Nanobody variants against the propanediol utilization protein PduA

The target is PduA from Bacillota: MQALGFIETRSLTASIEASDVMTKTADVWVVGTEKIGSGLVNVVIQGDVDAVTAAVKAGEAVAKEIGEVYAVNVIPRPHDDIAKILPSI

The starting binder is a 126-residue nanobody: EVQLVESGGGLVQPGGSLRLSCAASGFEDYILLSIHWVRRAPGKGEELVARILVHDASTYYADSVKGRFTISADISKNTAYLQMNSLRVEDTAVYYCARDIVGYDSSGNWKLTLHWGQGTLVTVSS

The predicted pose of the binder on its target:
């Protein structure tokens, strides 16, 4: 069961450092990074719920020391939605 | 299959107001993270105008529009809005809505995607 977590920052440097800290703090993987405009960067990770929660907390802390953090979130049970969103071929 | 359609653009005088709408379809199988309004004026790059996060409704506004524009969403109608007040000539641009979403690709891997609409033209002039 994989949870999702995300951090939205203003600074690219903050997003890079947050990503590094998150992956070193817990057993999580980066799903992706999107530049959403005007310097805002969204980083999304996946892993076990406890790992994602710990990672986002650590990533937020380091990102706030470097730049602005606009949002964080953890989605603990996306698996209920996964069965609905798997593509058919 | 996924589709975003903007509407509500047009010609308006300085000081006027417009409300843009962004109707979404085909997103039922995706996790929606955020909804954005981005504008592109002739000869200029893209500017993120506003962004709303789905989980807590928190917002971001560009300094150039803060206090004049308001982003909102009605999730039950799959529609986002941009209320634009006190319009200025500098607000003339094509306005795009976008959705940041997560879903599985055809191989079963998580994929983060920023999906865009086609744009609606706003012209502010006397």

Residues are numbered sequentially along each chain, not by an antibody scheme. The site lies mostly on the target's strands, where nonpolar Leu4, Phe6, Val31, Ile36 and Val44 sit among charged Glu8 and Glu34 and polar Asn42 and Asn73. The binder's CDR2 covers the area around target Phe6 and Glu8, CDR3 lies along target Val31 to Glu34, and CDR1 reaches target Pro78 in a loop.

All structures here are computed, and every binding effect is a prediction drawn from them, not a measurement. Each variant makes one swap in the reference, the best design so far, beginning with the starting binder.

Predicted affinity for the target is sharply reduced after the swap of binder Asp29 to Met in CDR1. Asp29 has no lasting contact with the target, and the Met variant cannot be placed on it reliably, so the contacts do not explain the loss.

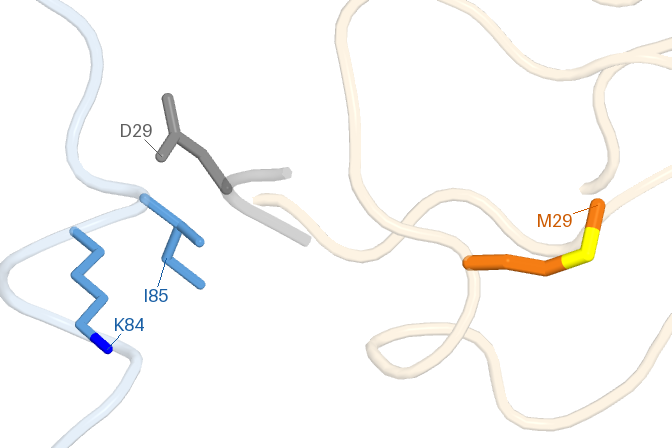
Binder Asp29 to Met, overlaid on the reference pose near target Lys84 and Ile85, with the old side chain gray, the new one orange and target residues blue. Dashes in these pictures mark polar contacts in a single prediction; the discussion ignores those that don't recur across predictions.

Where binder His55 in CDR2 is changed to Ile, predicted affinity climbs steeply. His55 rests against target Phe6 and Asn73; Ile keeps both and also reaches target Ile75. Elsewhere, binder Ile31, Trp110 and Leu112 pick up target Leu4, Gln2 and Val31, respectively. A branched hydrocarbon probably suits this largely nonpolar patch better than a polar imidazole. This variant becomes the reference.

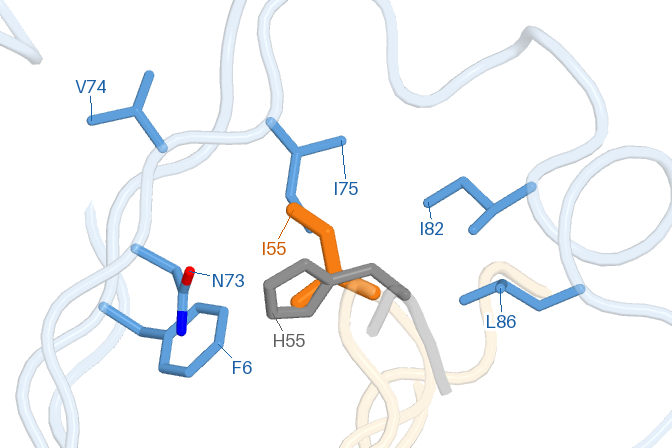
Binder His55 to Ile near target Phe6, Asn73 and Ile75, with the earlier binder overlaid on the new pose.

One would expect the binder Leu53 to Phe variant to bind much more weakly than the reference. In CDR2, Leu53 touches target Phe6, while the larger ring also meets target Glu8 and Ala71. Binder Asp56 gains a hydrogen bond to target Asn73, but the contacts just acquired by binder Ile31, Trp110 and Leu112 disappear. The ring may shield the Glu8 carboxylate from water without offering it a partner.

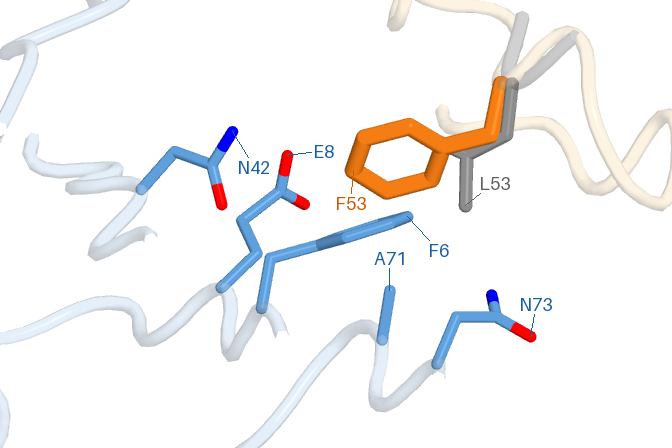
Binder Leu53 to Phe beside target Phe6, Glu8 and Ala71.

What is modeled next is binder Leu53 to Tyr, and it appears to enhance binding. Tyr covers target Phe6, Glu8 and Ala71 as Phe does, but also hydrogen bonds to target Glu8 and Asn42. Binder Asp56 again bonds to target Asn73, while binder Asp100 loses its bond to Asn42. Since Tyr and Phe differ only by a hydroxyl, that group's polar pairing is the likely benefit. Tyr53 joins Ile55 in the reference.

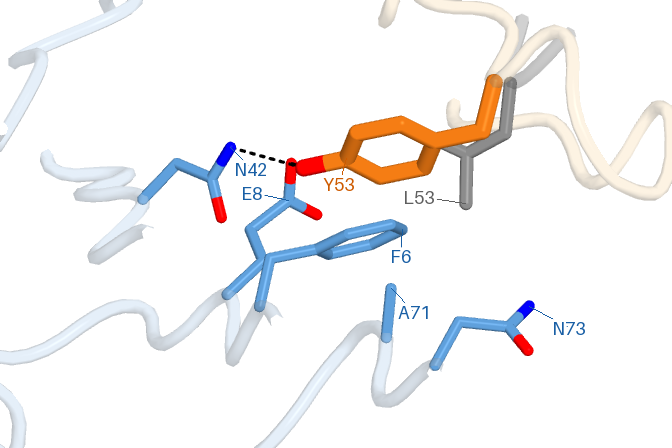
Binder Leu53 to Tyr beside target Phe6, Glu8, Asn42 and Ala71.

The binder Asp100 to Leu variant is predicted to gain affinity. In the reference, this CDR3 aspartate lies against target Glu34, putting negative charges close together. Leu fits against target Glu34 and Asn42, and binder Leu114 gains contact with target Ile36. Relief of charge repulsion and better packing may both contribute. Leu100 is carried forward.

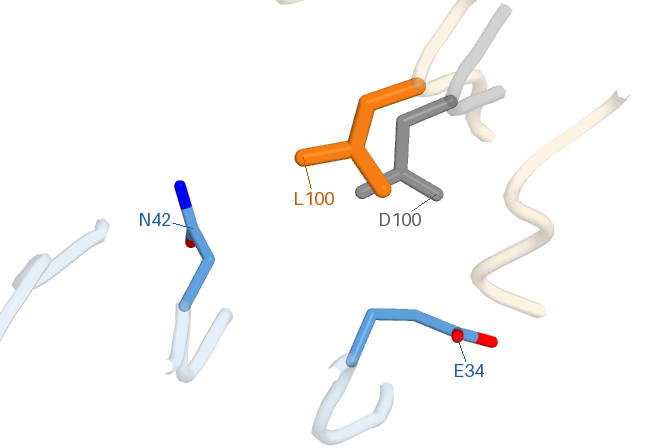
Binder Asp100 to Leu with target Glu34 and Asn42.

With binder Leu32 to Pro in CDR1, the modeled hold on the target loosens greatly. Neither residue touches the target consistently, but the binder shifts: its Leu33 trades target Val44 for Phe6, its Ile31 leaves target Leu4, and its Trp110 leaves target Gln2. Leu32 may support a loop shape that positions its neighbors.

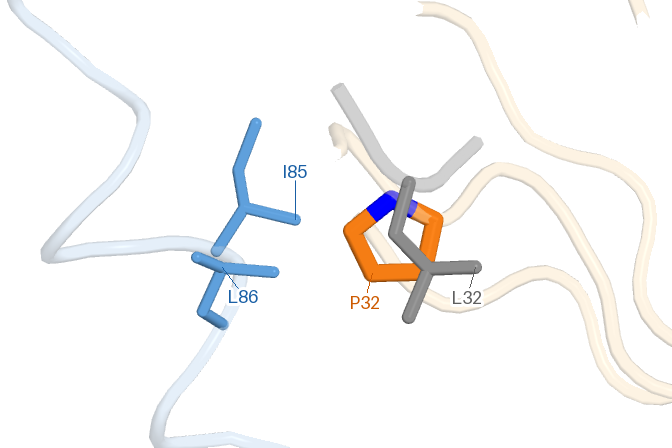
Binder Leu32 to Pro with target Ile85 and Leu86.

After binder Ile31 to Lys, computed affinity is greatly reduced. Ile31 in CDR1 spans target Leu4 and Pro78, whereas Lys retains only Pro78. Other binder contacts with target Val44, Gln2 and Val31 also drop away. A long, charged side chain seems poorly matched to this nonpolar spot.

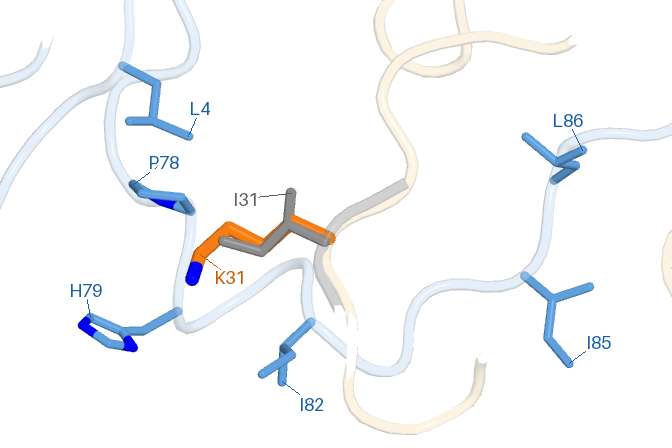
Binder Ile31 to Lys near target Leu4, Pro78 and His79.

Where binder Ile55 is shortened to Val, predicted affinity is roughly preserved. In the current reference, Ile55 touches target Asn73 and Ile75; Val touches these as well as target Phe6. Either branched nonpolar residue apparently serves the patch, and the reference keeps Ile.

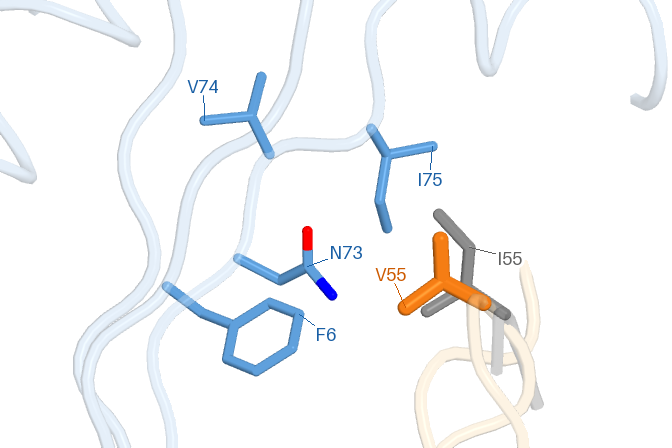
Binder Ile55 to Val near target Phe6, Asn73 and Ile75.

One would expect the binder Tyr53 to Trp variant to bind more weakly than the reference. Trp lies against target Phe6, Glu8, Asn42 and Ala71 but lacks the hydrogen bonds Tyr makes to Glu8 and Asn42. Binder Leu33 also loses target Val44. A bigger ring seems unable to make up for the missing hydroxyl.

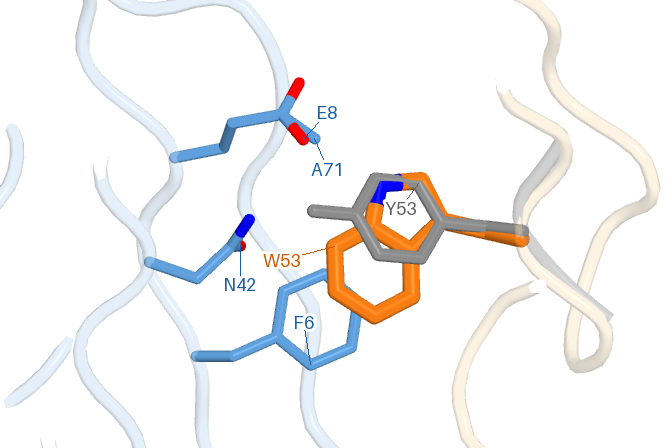
Binder Tyr53 to Trp beside target Phe6, Glu8, Asn42 and Ala71.

Modeled in this case is binder Arg51 to Glu in CDR2, which appears to impair binding severely. Arg51 forms a salt bridge with target Glu8, and the swap puts a like charge there instead. Binder Leu48 in the framework also comes away from target Ile36 and Gly37. Turning attraction into repulsion is the likely cause.

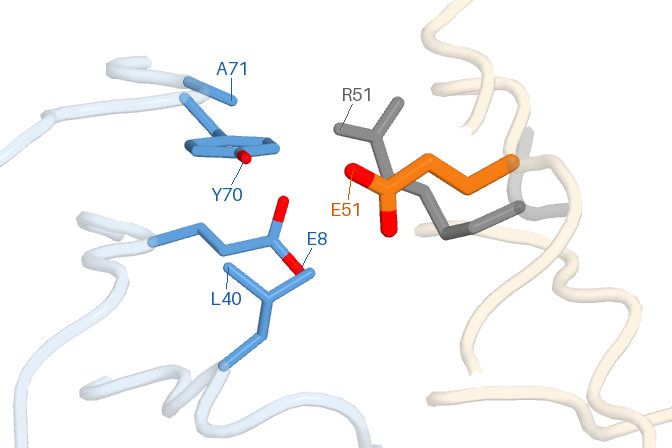
Binder Arg51 to Glu near target Glu8, Leu40 and Tyr70.

The binder Val102 to Tyr variant is predicted to lose a great deal of affinity. Both side chains at this CDR3 position contact target Leu4 and Val31, and Tyr adds a hydrogen bond to target Gln46. However, binder Trp110 loses target Gln2, Leu4 and Val31. The bulky ring may crowd this part of the interface at a cost the new bond cannot repay.

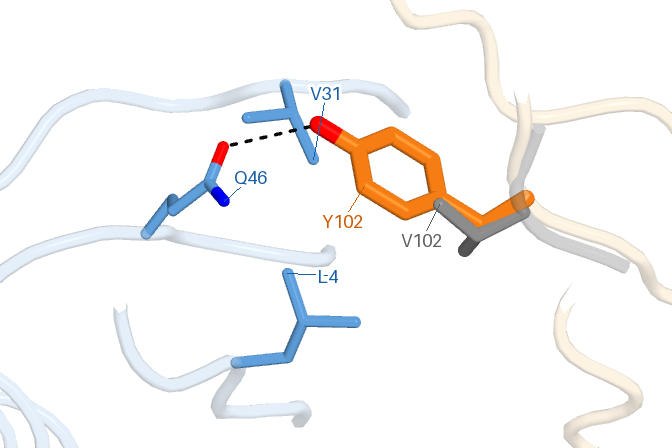
Binder Val102 to Tyr with target Leu4, Val31 and Gln46.

With binder Tyr53 to Asn, the computed hold on the target loosens. Asn hydrogen bonds to target Asn73 but gives up the ring's packing and the bonds to target Glu8 and Asn42. Nearby contacts rearrange, with binder Leu33 moving from target Val44 to Phe6 and binder Tyr60 leaving target Leu40. The small amide probably cannot fill the space Tyr occupies.

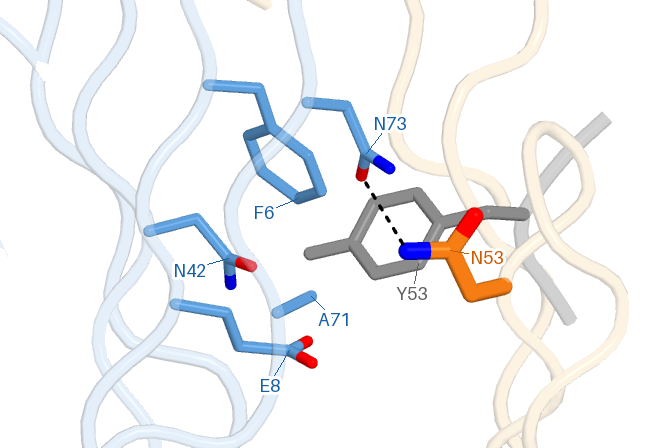
Binder Tyr53 to Asn beside target Phe6, Glu8, Asn42 and Asn73.

After binder Leu112 to Arg, predicted affinity is much reduced. Leu112 in CDR3 lies along target Val31, Gly32, Thr33 and Glu34 and touches target Val44. The Arg variant has no dependable placement. Although Glu34 might look like a partner for a positive charge, the result suggests that nonpolar packing against the strand matters more.

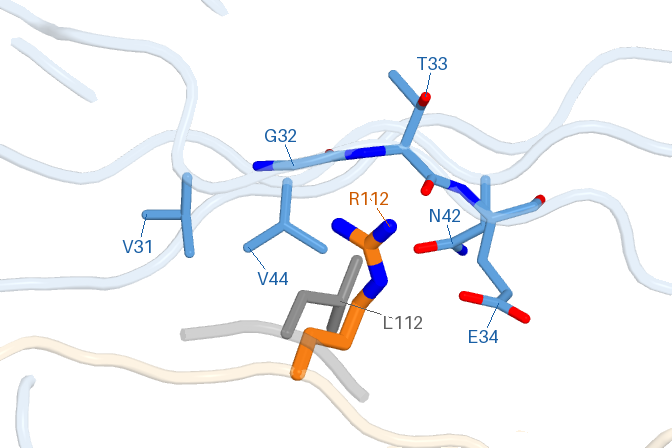
Binder Leu112 to Arg near target Val31, Gly32, Thr33, Glu34 and Val44.

Where binder Val102 becomes Lys, modeled affinity falls steeply. Val sits against target Leu4 and Val31, while the Lys variant's pose is too uncertain to assign contacts. Together with the Tyr result, this suggests that the position needs a compact, nonpolar side chain.

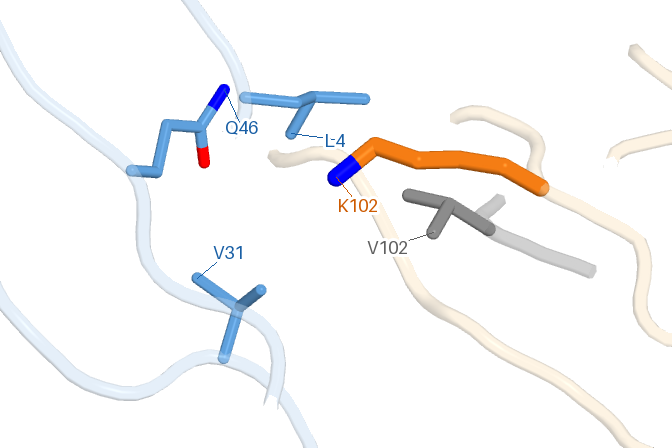
Binder Val102 to Lys with target Leu4, Val31 and Gln46.

One would expect the binder Ile31 to Thr variant to bind about as tightly as the reference. Thr keeps both target Leu4 and Pro78, although binder Trp110 loses target Gln2. Unlike Lys, Thr is uncharged and branches next to the backbone as Ile does, which may preserve the fit. The reference retains Ile31.

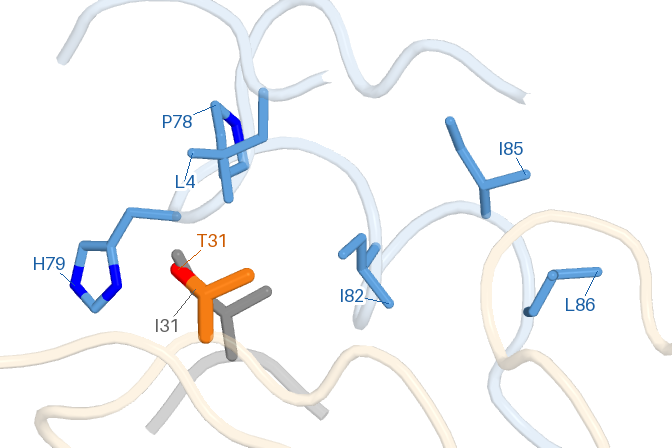
Binder Ile31 to Thr near target Leu4, Pro78 and His79.

The swap modeled here is binder Trp110 to Ser in CDR3, and it appears to leave binding essentially unaffected. Trp spreads over target Gln2, Leu4, Val31 and Gln46; Ser touches Val31 and hydrogen bonds to Gln46. Either the ring contributes little or the bond compensates for its removal. Trp110 stays in the reference.

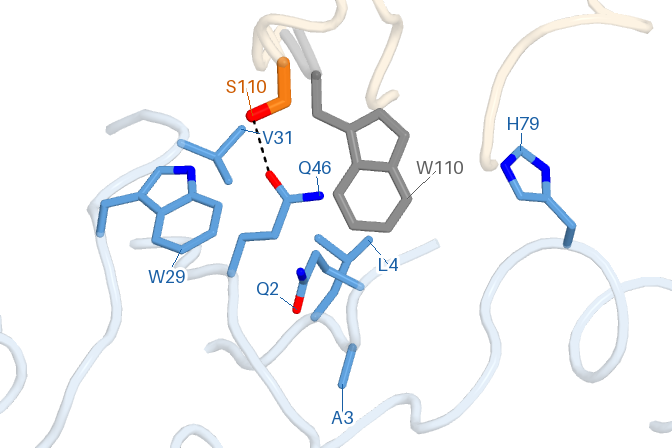
Binder Trp110 to Ser near target Gln2, Leu4, Val31 and Gln46.

The binder Leu32 to Gln variant is predicted to lose affinity by a wide margin. Neither side chain makes a persistent target contact. As with Pro, binder Leu33 exchanges target Val44 for Phe6, and here binder Trp110 loses target Gln2 and Leu4. Similar results from such different replacements suggest a structural role for Leu32, though direct contacts cannot establish it.

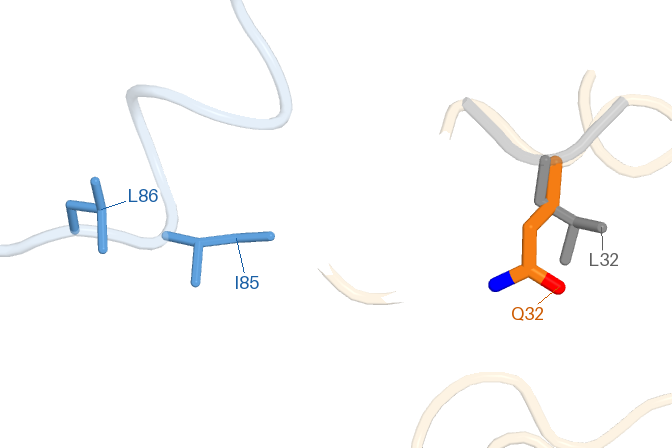
Binder Leu32 to Gln with target Ile85 and Leu86.

With binder Tyr53 to Gln, the predicted hold on the target loosens. Gln still reaches target Phe6, but, like Asn, it hydrogen bonds to target Asn73 instead of Glu8 and Asn42. Contact with target Ala71 is also lost. A flexible amide apparently cannot reproduce the pairing of a ring and a well-placed hydroxyl.

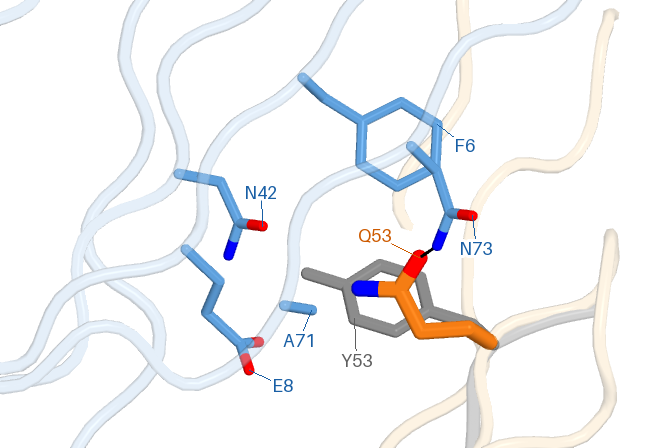
Binder Tyr53 to Gln beside target Phe6, Glu8, Asn42 and Asn73.

The best design overall carries His55 to Ile, Leu53 to Tyr and Asp100 to Leu, and is predicted to bind far better than the start. Its sequence is: EVQLVESGGGLVQPGGSLRLSCAASGFEDYILLSIHWVRRAPGKGEELVARIYVIDASTYYADSVKGRFTISADISKNTAYLQMNSLRVEDTAVYYCARLIVGYDSSGNWKLTLHWGQGTLVTVSS

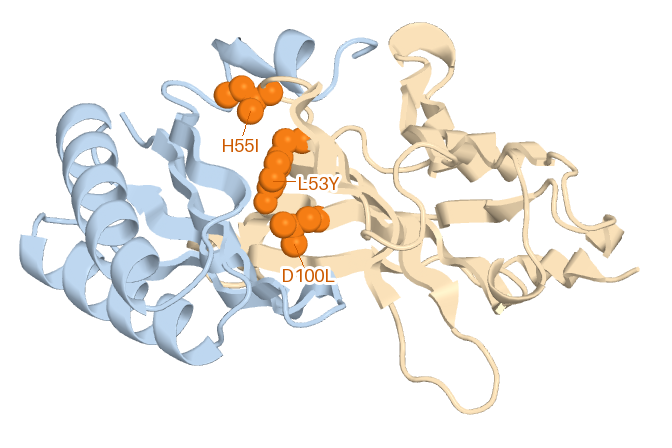
The whole final complex, with the target pale blue, the binder pale orange and the side chains that differ from the start (Tyr53, Ile55 and Leu100) as orange spheres.

Against this face of PduA, the predictions favor nonpolar packing across the strands, combined with specific partners for target Glu8. In the binder's CDR2, that means Arg51 for the salt bridge, Tyr53 to cover target Phe6 while bonding to target Glu8 and Asn42, and Ile or Val at 55 against target Ile75. In CDR3, it means uncharged Leu100 beside target Glu34, compact Val102 on target Leu4 and Val31, and Leu112 along the target's Val31 to Glu34 strand. In CDR1, Ile or Thr suits position 31, and Asp29 and Leu32 are best retained despite lacking steady target contacts. Binder position 110 is more forgiving, accepting Ser as well as Trp.

The predictions disfavor acidic side chains facing target Glu8 or Glu34, long positive ones at binder positions 31, 102 and 112, and a bulky ring at 102. At binder position 53, they favor Tyr over every alternative tried, each of which misses the hydrogen bonds to target Glu8 and Asn42.